Student: The target is a PAS domain-containing protein from Alphaproteobacteria: MANETAAQFSERRMVGRALARWDALRGERRFPNRADCEAFGESGLADNMFLIEVTRNEDHDEVVSSGPTFRSALAIDPVGRKAMKVLPSATERGLSFCRVAAELKKPVADVGQFTNARGEEVLYRSILLPLSDDQENINYLLGAFSYKVAA

The starting minibinder is: SDEEEEKKIRKALRKILIKTLREFDEERKKNLSLDDLEDILEFFSKLFSKRVKEVKKKGFNKKVAKLISEAYKALALIVQNSYYLDPDSYFQ

Co-folded model of the target and the binder:
Amino acid sequence: MANETAAQFSERRMVGRALARWDALRGERRFPNRADCEAFGESGLADNMFLIEVTRNEDHDEVVSSGPTFRSALAIDPVGRKAMKVLPSATERGLSFCRVAAELKKPVADVGQFTNARGEEVLYRSILLPLSDDQENINYLLGAFSYKVAA
Amino acid sequence: SDEEEEKKIRKALRKILIKTLREFDEERKKNLSLDDLEDILEFFSKLFSKRVKEVKKKGFNKKVAKLISEAYKALALIVQNSYYLDPDSYFQ
């Protein structure tokens, strides 16, 4: 048996499950559309999900809905906030993985650490999954997030 | 302003990063030997370094060097995370 921690294994499985579901939902299309997201509740991932609306101006990309896991990890409500100000990939790395996923038109995973609004050190895994209502432009990113507070 | 100039450089580096990732997808379709993580990272590193030369030629200072370093680290992270998550799905 590989000597991986249960937390590492569990977090990789959640992100991998989200990716597998995204791939299944899109079928023969390049991307799922916004409406397909309702099916994620069936996979047991709803609590881990959040949604970003991709706009013309990257400074305005916005979290438009969130399950409790992302909210708890941040220790603030991310809904209505700019993605560049709440996503750990943006705040910690100086490059917006939101925009990388939207422009590359492919899933983008992240693993990292940040200090949340309560002062806690958070270890996280996440993935951003592109959605398209017109199958050409990415207008939403479906996020999946899992975390653990460091000791 | 300095903030607007930094944002412009970050956008340019993001475009280079995305172009590098796209070229890997095309190269992997042609070259099945790019399945080992070290070889993949070496490929991305060499290609990214080549592409950032134009940014360096237009003005190189400590701020630009830091931004290039951040972009390279982001590239490596994206590649590693995608490889460990599902190397066949993302890079096929």

Tutor: Every structure here, and every gain, loss or lack of change, is computed rather than measured.

Student: The first round swaps binder aspartate 25 to glutamine and isoleucine 78 to tryptophan. What happens?

Tutor: Asp25 forms a salt bridge with target Lys106, and Ile78 packs against target Phe97 and Val108. The variant ranks far worse, with no reliable placement on the target. Lost charge, added bulk or both could be responsible.

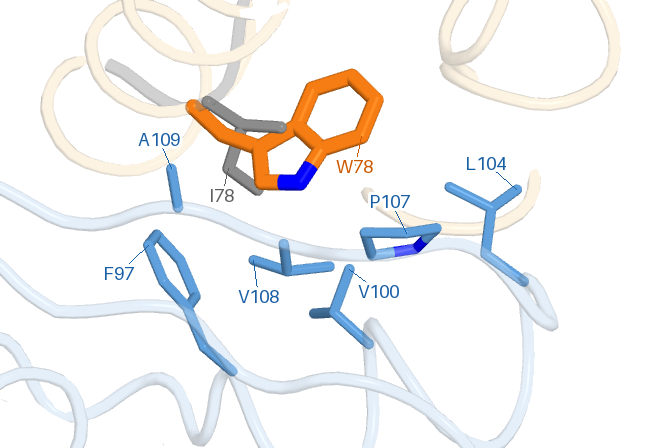
Isoleucine 78 to tryptophan near target Phe97 and Val108, with the old side chain gray, the new one orange and target residues blue. The close-ups each come from a single predicted structure, whose polar contacts are dashed; the text counts only contacts that most of the models share.

Student: What about glutamate 70 to aspartate with leucine 85 to isoleucine?

Tutor: Glu70 grazes target Arg93, Gly94 and Leu95, while Leu85 rests on target Val15 and Leu19. Predicted binding is essentially unchanged. Asp70 only brushes Arg93, and Ile85 keeps Leu19. Both swaps preserve side-chain character, which may explain the tolerance. The starting design remains the parent.

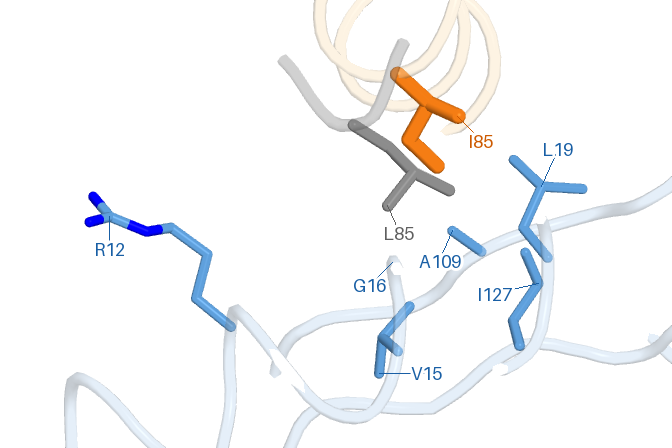
Leucine 85 to isoleucine beside target Val15 and Leu19.

Student: And lysine 7 to asparagine with asparagine 81 to tyrosine?

Tutor: Lys7 pairs with target Asp59. Asn81 sits against target Ala109 and hydrogen-bonds to its backbone. These swaps are predicted to destabilize the complex greatly, and no dependable pose emerges. Asparagine cannot make a salt bridge, and tyrosine may be too large for the site, but their effects cannot be separated.

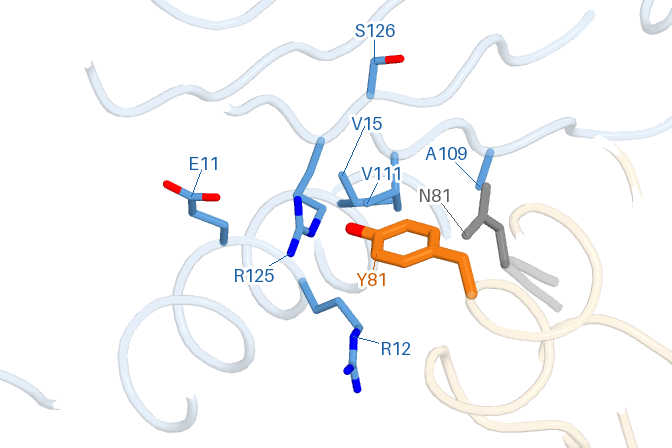
Asparagine 81 to tyrosine near target Ala109 and Val111.

Student: How does tyrosine 90 to isoleucine fare?

Tutor: Tyr90, in a binder loop, lies against target Lys106 and Pro107. The variant is predicted to bind more tightly and becomes the parent. Ile90 makes only light contact with those residues and target Leu104, so the contacts do not explain the gain. Perhaps the loop settles more easily without the ring.

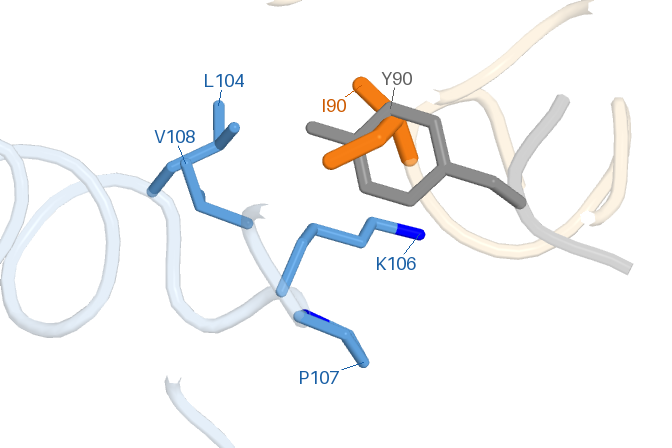
Tyrosine 90 to isoleucine near target Leu104, Lys106 and Pro107.

Student: Next, arginine 10 to lysine with alanine 74 to glutamine?

Tutor: Arg10 touches target Gly94 and hydrogen-bonds to its backbone, and Ala74 sits on target Phe97. Predicted binding is sharply reduced. Lys10 contacts target Gly94 and Leu95 without the hydrogen bond, while Gln74 reaches target Arg93, Leu95 and Phe97. Either the missing bond or a larger polar group on a greasy patch could outweigh the extra contact.

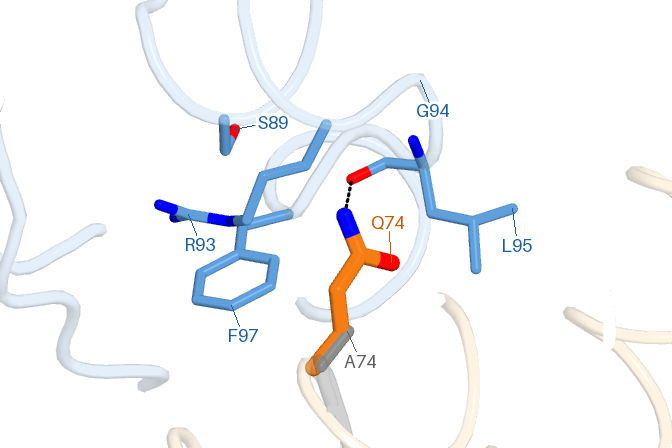
Alanine 74 to glutamine among target Arg93, Leu95 and Phe97.

Student: What of leucine 85 to methionine with glutamine 92 to glycine?

Tutor: Leu85 covers target Val15 and Leu19, and the backbone of Gln92 hydrogen-bonds to target Lys106. This pair ranks worse than the parent. Gly92 keeps that bond, but Met85 holds only Val15. Binder Arg14 gains packing on target Glu103, while binder Leu77 leaves Phe97. Since Ile85 kept Leu19 and was tolerated, that contact may matter, though glycine could also loosen the loop.

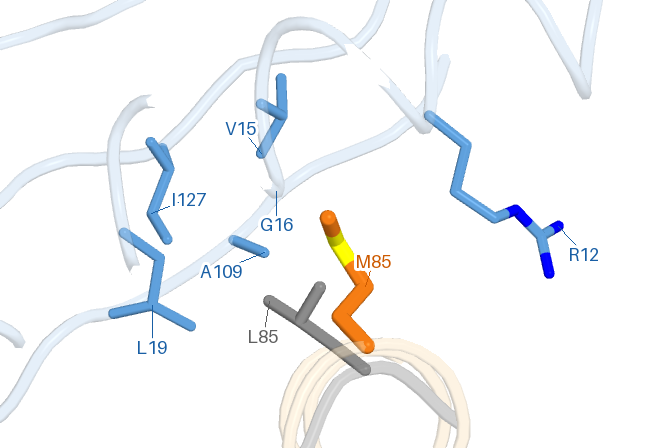
Leucine 85 to methionine beside target Val15 and Leu19.

Student: Suppose we swap alanine 71 to glycine and serine 89 to aspartate?

Tutor: Ala71 just brushes target Leu95, and Ser89 skims target Leu19, Lys106 and Pro107. The design ranks much worse and cannot be placed with confidence. Such faint contacts hardly account for that. Glycine may destabilize the binder's third helix, or aspartate may put a charge too near nonpolar surface.

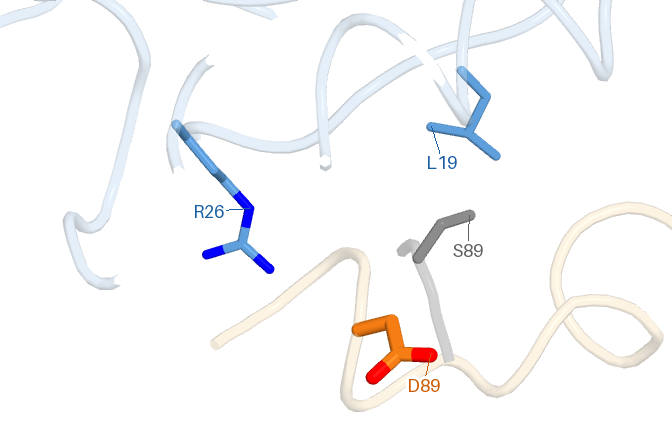
Serine 89 to aspartate near target Leu19 and Arg26, with the variant laid onto the parent's pose.

Student: And leucine 77 to phenylalanine alone?

Tutor: Leu77, in the third helix, packs against target Arg93 and Phe97. The swap is predicted to weaken binding greatly. Phe77 keeps both and adds target Asp110 and Val111, but the binder shifts. Its Ala74 loses Phe97, its Ile78 loses Val108, and its Asn81 loses the bond to Ala109. The ring seems to gain contacts at its neighbors' expense.

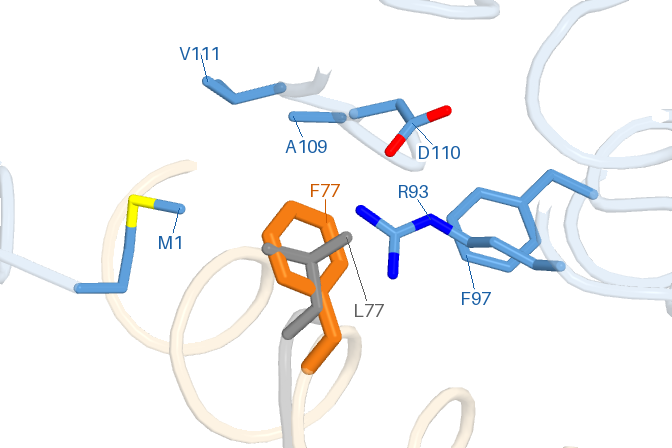
Leucine 77 to phenylalanine among target Arg93, Phe97, Asp110 and Val111.

Student: What about lysine 50 to glutamate with asparagine 81 to alanine?

Tutor: Lys50, in the second helix, has no lasting contact with the target, whereas Asn81 bonds to the backbone of target Ala109. The variant is predicted to bind far more weakly. Glu50 also stays clear. Ala81 still touches Ala109 but has no side-chain hydrogen bond, and binder Leu77 loses target Phe97. The missing bond is the likelier cause, although the charge reversal could contribute.

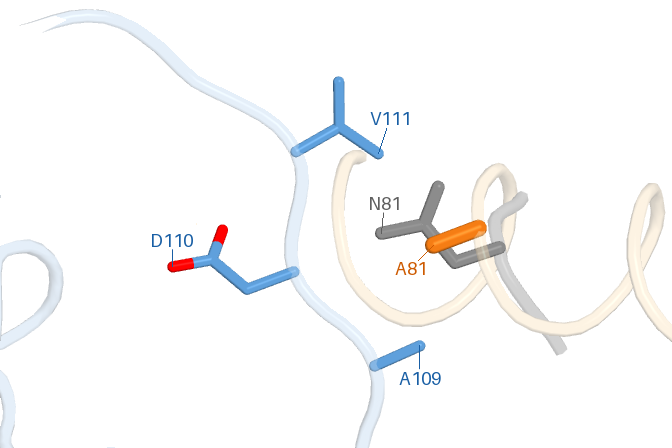
Asparagine 81 to alanine beside target Ala109, Asp110 and Val111.

Student: How about lysine 7 to glutamate?

Tutor: Lys7, in the first helix, makes the salt bridge to target Asp59. Predicted binding is reduced. Glu7 puts a like charge beside Asp59, which pairs with binder Lys11 instead. Along the helix, Arg10 loses its bond to target Gly94, Arg14 its bridge to target Glu103, and Ile18 its contact with target Leu104. Repulsion probably nudges the helix out of position.

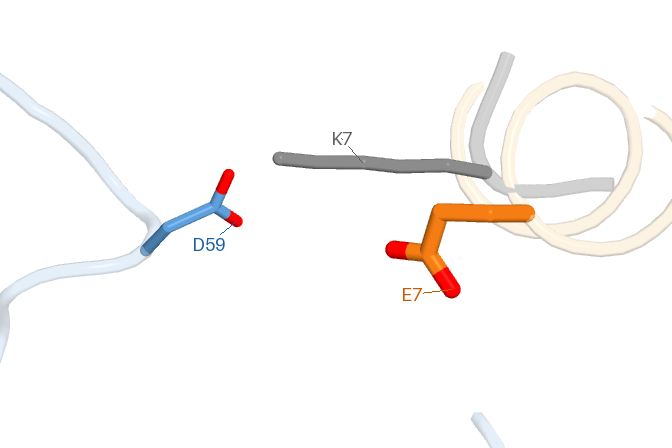
Lysine 7 to glutamate near target Asp59.

Student: And alanine 74 to glutamate?

Tutor: Ala74 rests its methyl group on target Phe97. The swap is predicted to destabilize the complex severely. Glu74 lies against target Leu95 instead, and binder Arg10 loses its bond to target Gly94. Taken with the glutamine variant, this suggests the spot suits a small nonpolar residue better than a long polar one.

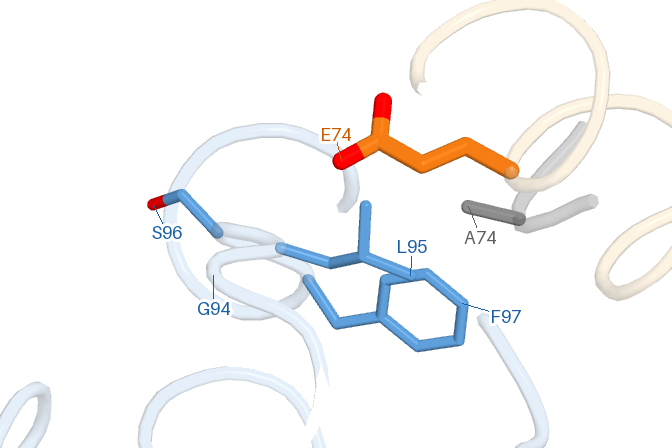
Alanine 74 to glutamate near target Leu95 and Phe97.

Student: What happens with leucine 17 to valine and isoleucine 18 to valine?

Tutor: Both touch target Val100, and Ile18 also meets target Glu103 and Leu104. Predicted binding is improved, making this the new parent. Val18 keeps the same partners, while Val17 leaves Val100 and only grazes target Leu95. Smaller nonpolar side chains may let the helix seat more comfortably, but the contacts show no clear cause, and neither swap can be credited alone.

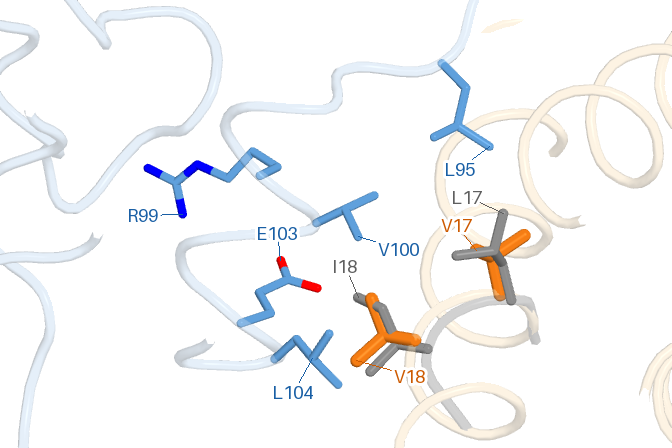
Leucine 17 to valine and isoleucine 18 to valine near target Leu95, Val100, Glu103 and Leu104.

Student: Then lysine 11 to arginine?

Tutor: Lys11 scarcely reaches target Glu58. The variant ranks about level with the parent, which stays. Arg11 forms a salt bridge with Glu58, but binder Leu85 loses target Leu19. The changes may offset each other, or an exposed bridge may simply add little.

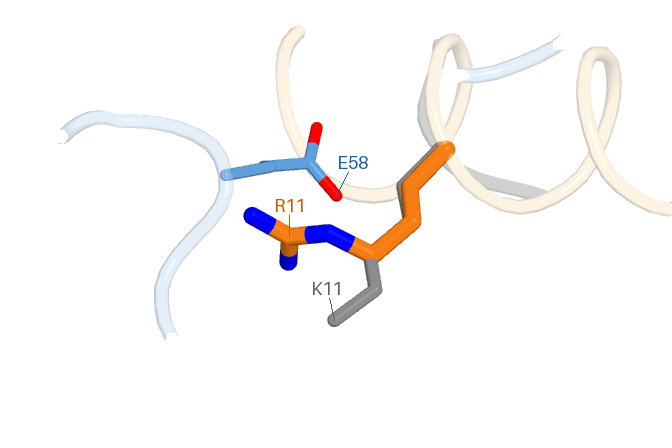
Lysine 11 to arginine near target Glu58.

Student: What does leucine 77 to phenylalanine do in this parent?

Tutor: Leu77 still lies on target Arg93 and Phe97. The variant ranks far worse here too. The ring again reaches target Asp110 and Val111, and binder Asn81 loses both its bond and its packing with target Ala109. The repeat supports the idea that bulk here pulls Asn81 away from the target's strand.

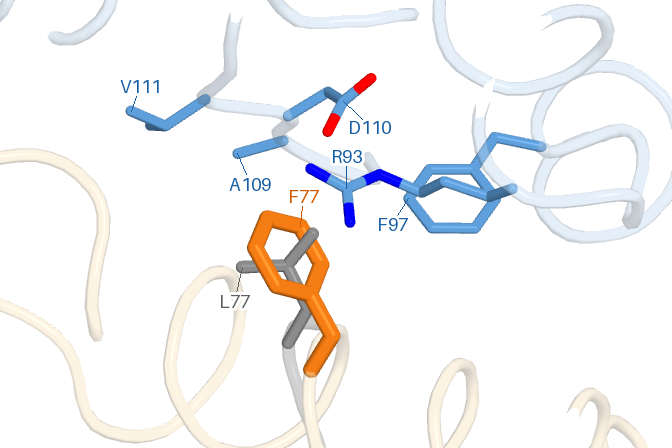
Leucine 77 to phenylalanine beside target Phe97, Ala109, Asp110 and Val111.

Student: And valine 18 to glutamate with alanine 74 to glutamate?

Tutor: Val18 packs on target Val100, Glu103 and Leu104, and Ala74 now contacts target Leu95 and Phe97. The pair is predicted to weaken binding drastically. The binder adopts a different pose, in which neither glutamate keeps steady contact. Burying charges on these largely nonpolar patches is probably costly, but Glu74 was damaging alone, so the share due to Glu18 is unclear.

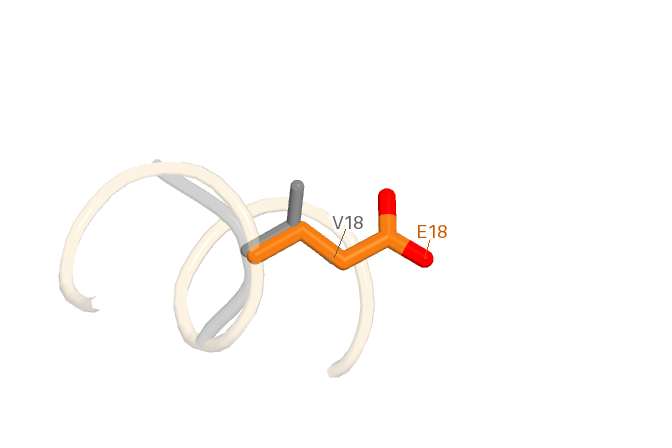
Valine 18 to glutamate, with the parent laid onto the new pose and no target residue near enough to draw.

Student: Which design comes out best?

Tutor: The one carrying tyrosine 90 to isoleucine, leucine 17 to valine and isoleucine 18 to valine. It ranks far better than the start, with a confidently predicted interface: SDEEEEKKIRKALRKIVVKTLREFDEERKKNLSLDDLEDILEFFSKLFSKRVKEVKKKGFNKKVAKLISEAYKALALIVQNSYYLDPDSIFQ

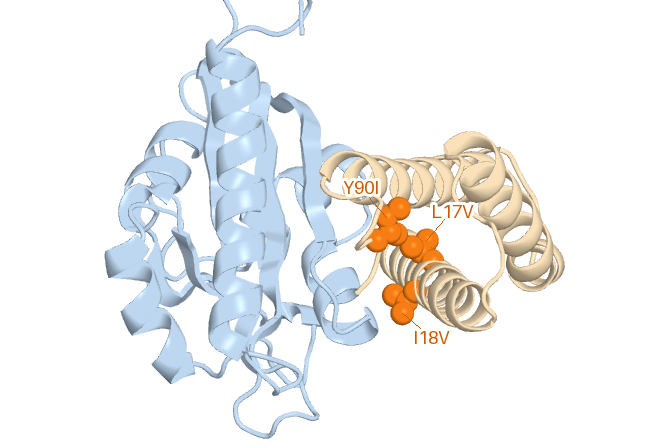
The final complex, with the target pale blue, the binder pale orange and the side chains that differ from the start as orange spheres.

Student: So what does this target want from a binder?

Tutor: The predictions favor a first helix with charges that complement the target. Binder Lys7, Arg14 and Lys15 meet target Asp59, Glu58 and Glu103, and binder Asp25 meets target Lys106. Binder Arg10 and Arg22 hydrogen-bond to the target backbone at Gly94 and Glu103. Modest nonpolar residues suit the middle, with binder Val18 and Leu21 on the Val100 and Leu104 patch and valine alongside at 17.

In the third helix, they favor tiny Ala74 and aliphatic Leu77 and Ile78 around target Phe97, Asn81 bonding to the backbone of target Ala109, and leucine or isoleucine at 85 against target Leu19. In the loop, isoleucine is preferred to tyrosine at 90.

They disfavor a negative charge at binder position 7, long polar side chains at 74 and an aromatic ring at 77. Rings at 78 or 81, alanine at 81 and a charge at 18 are also suspect, though seen only in paired swaps. Extra contacts appear to be worth little when they displace the packing and backbone hydrogen bonds already there.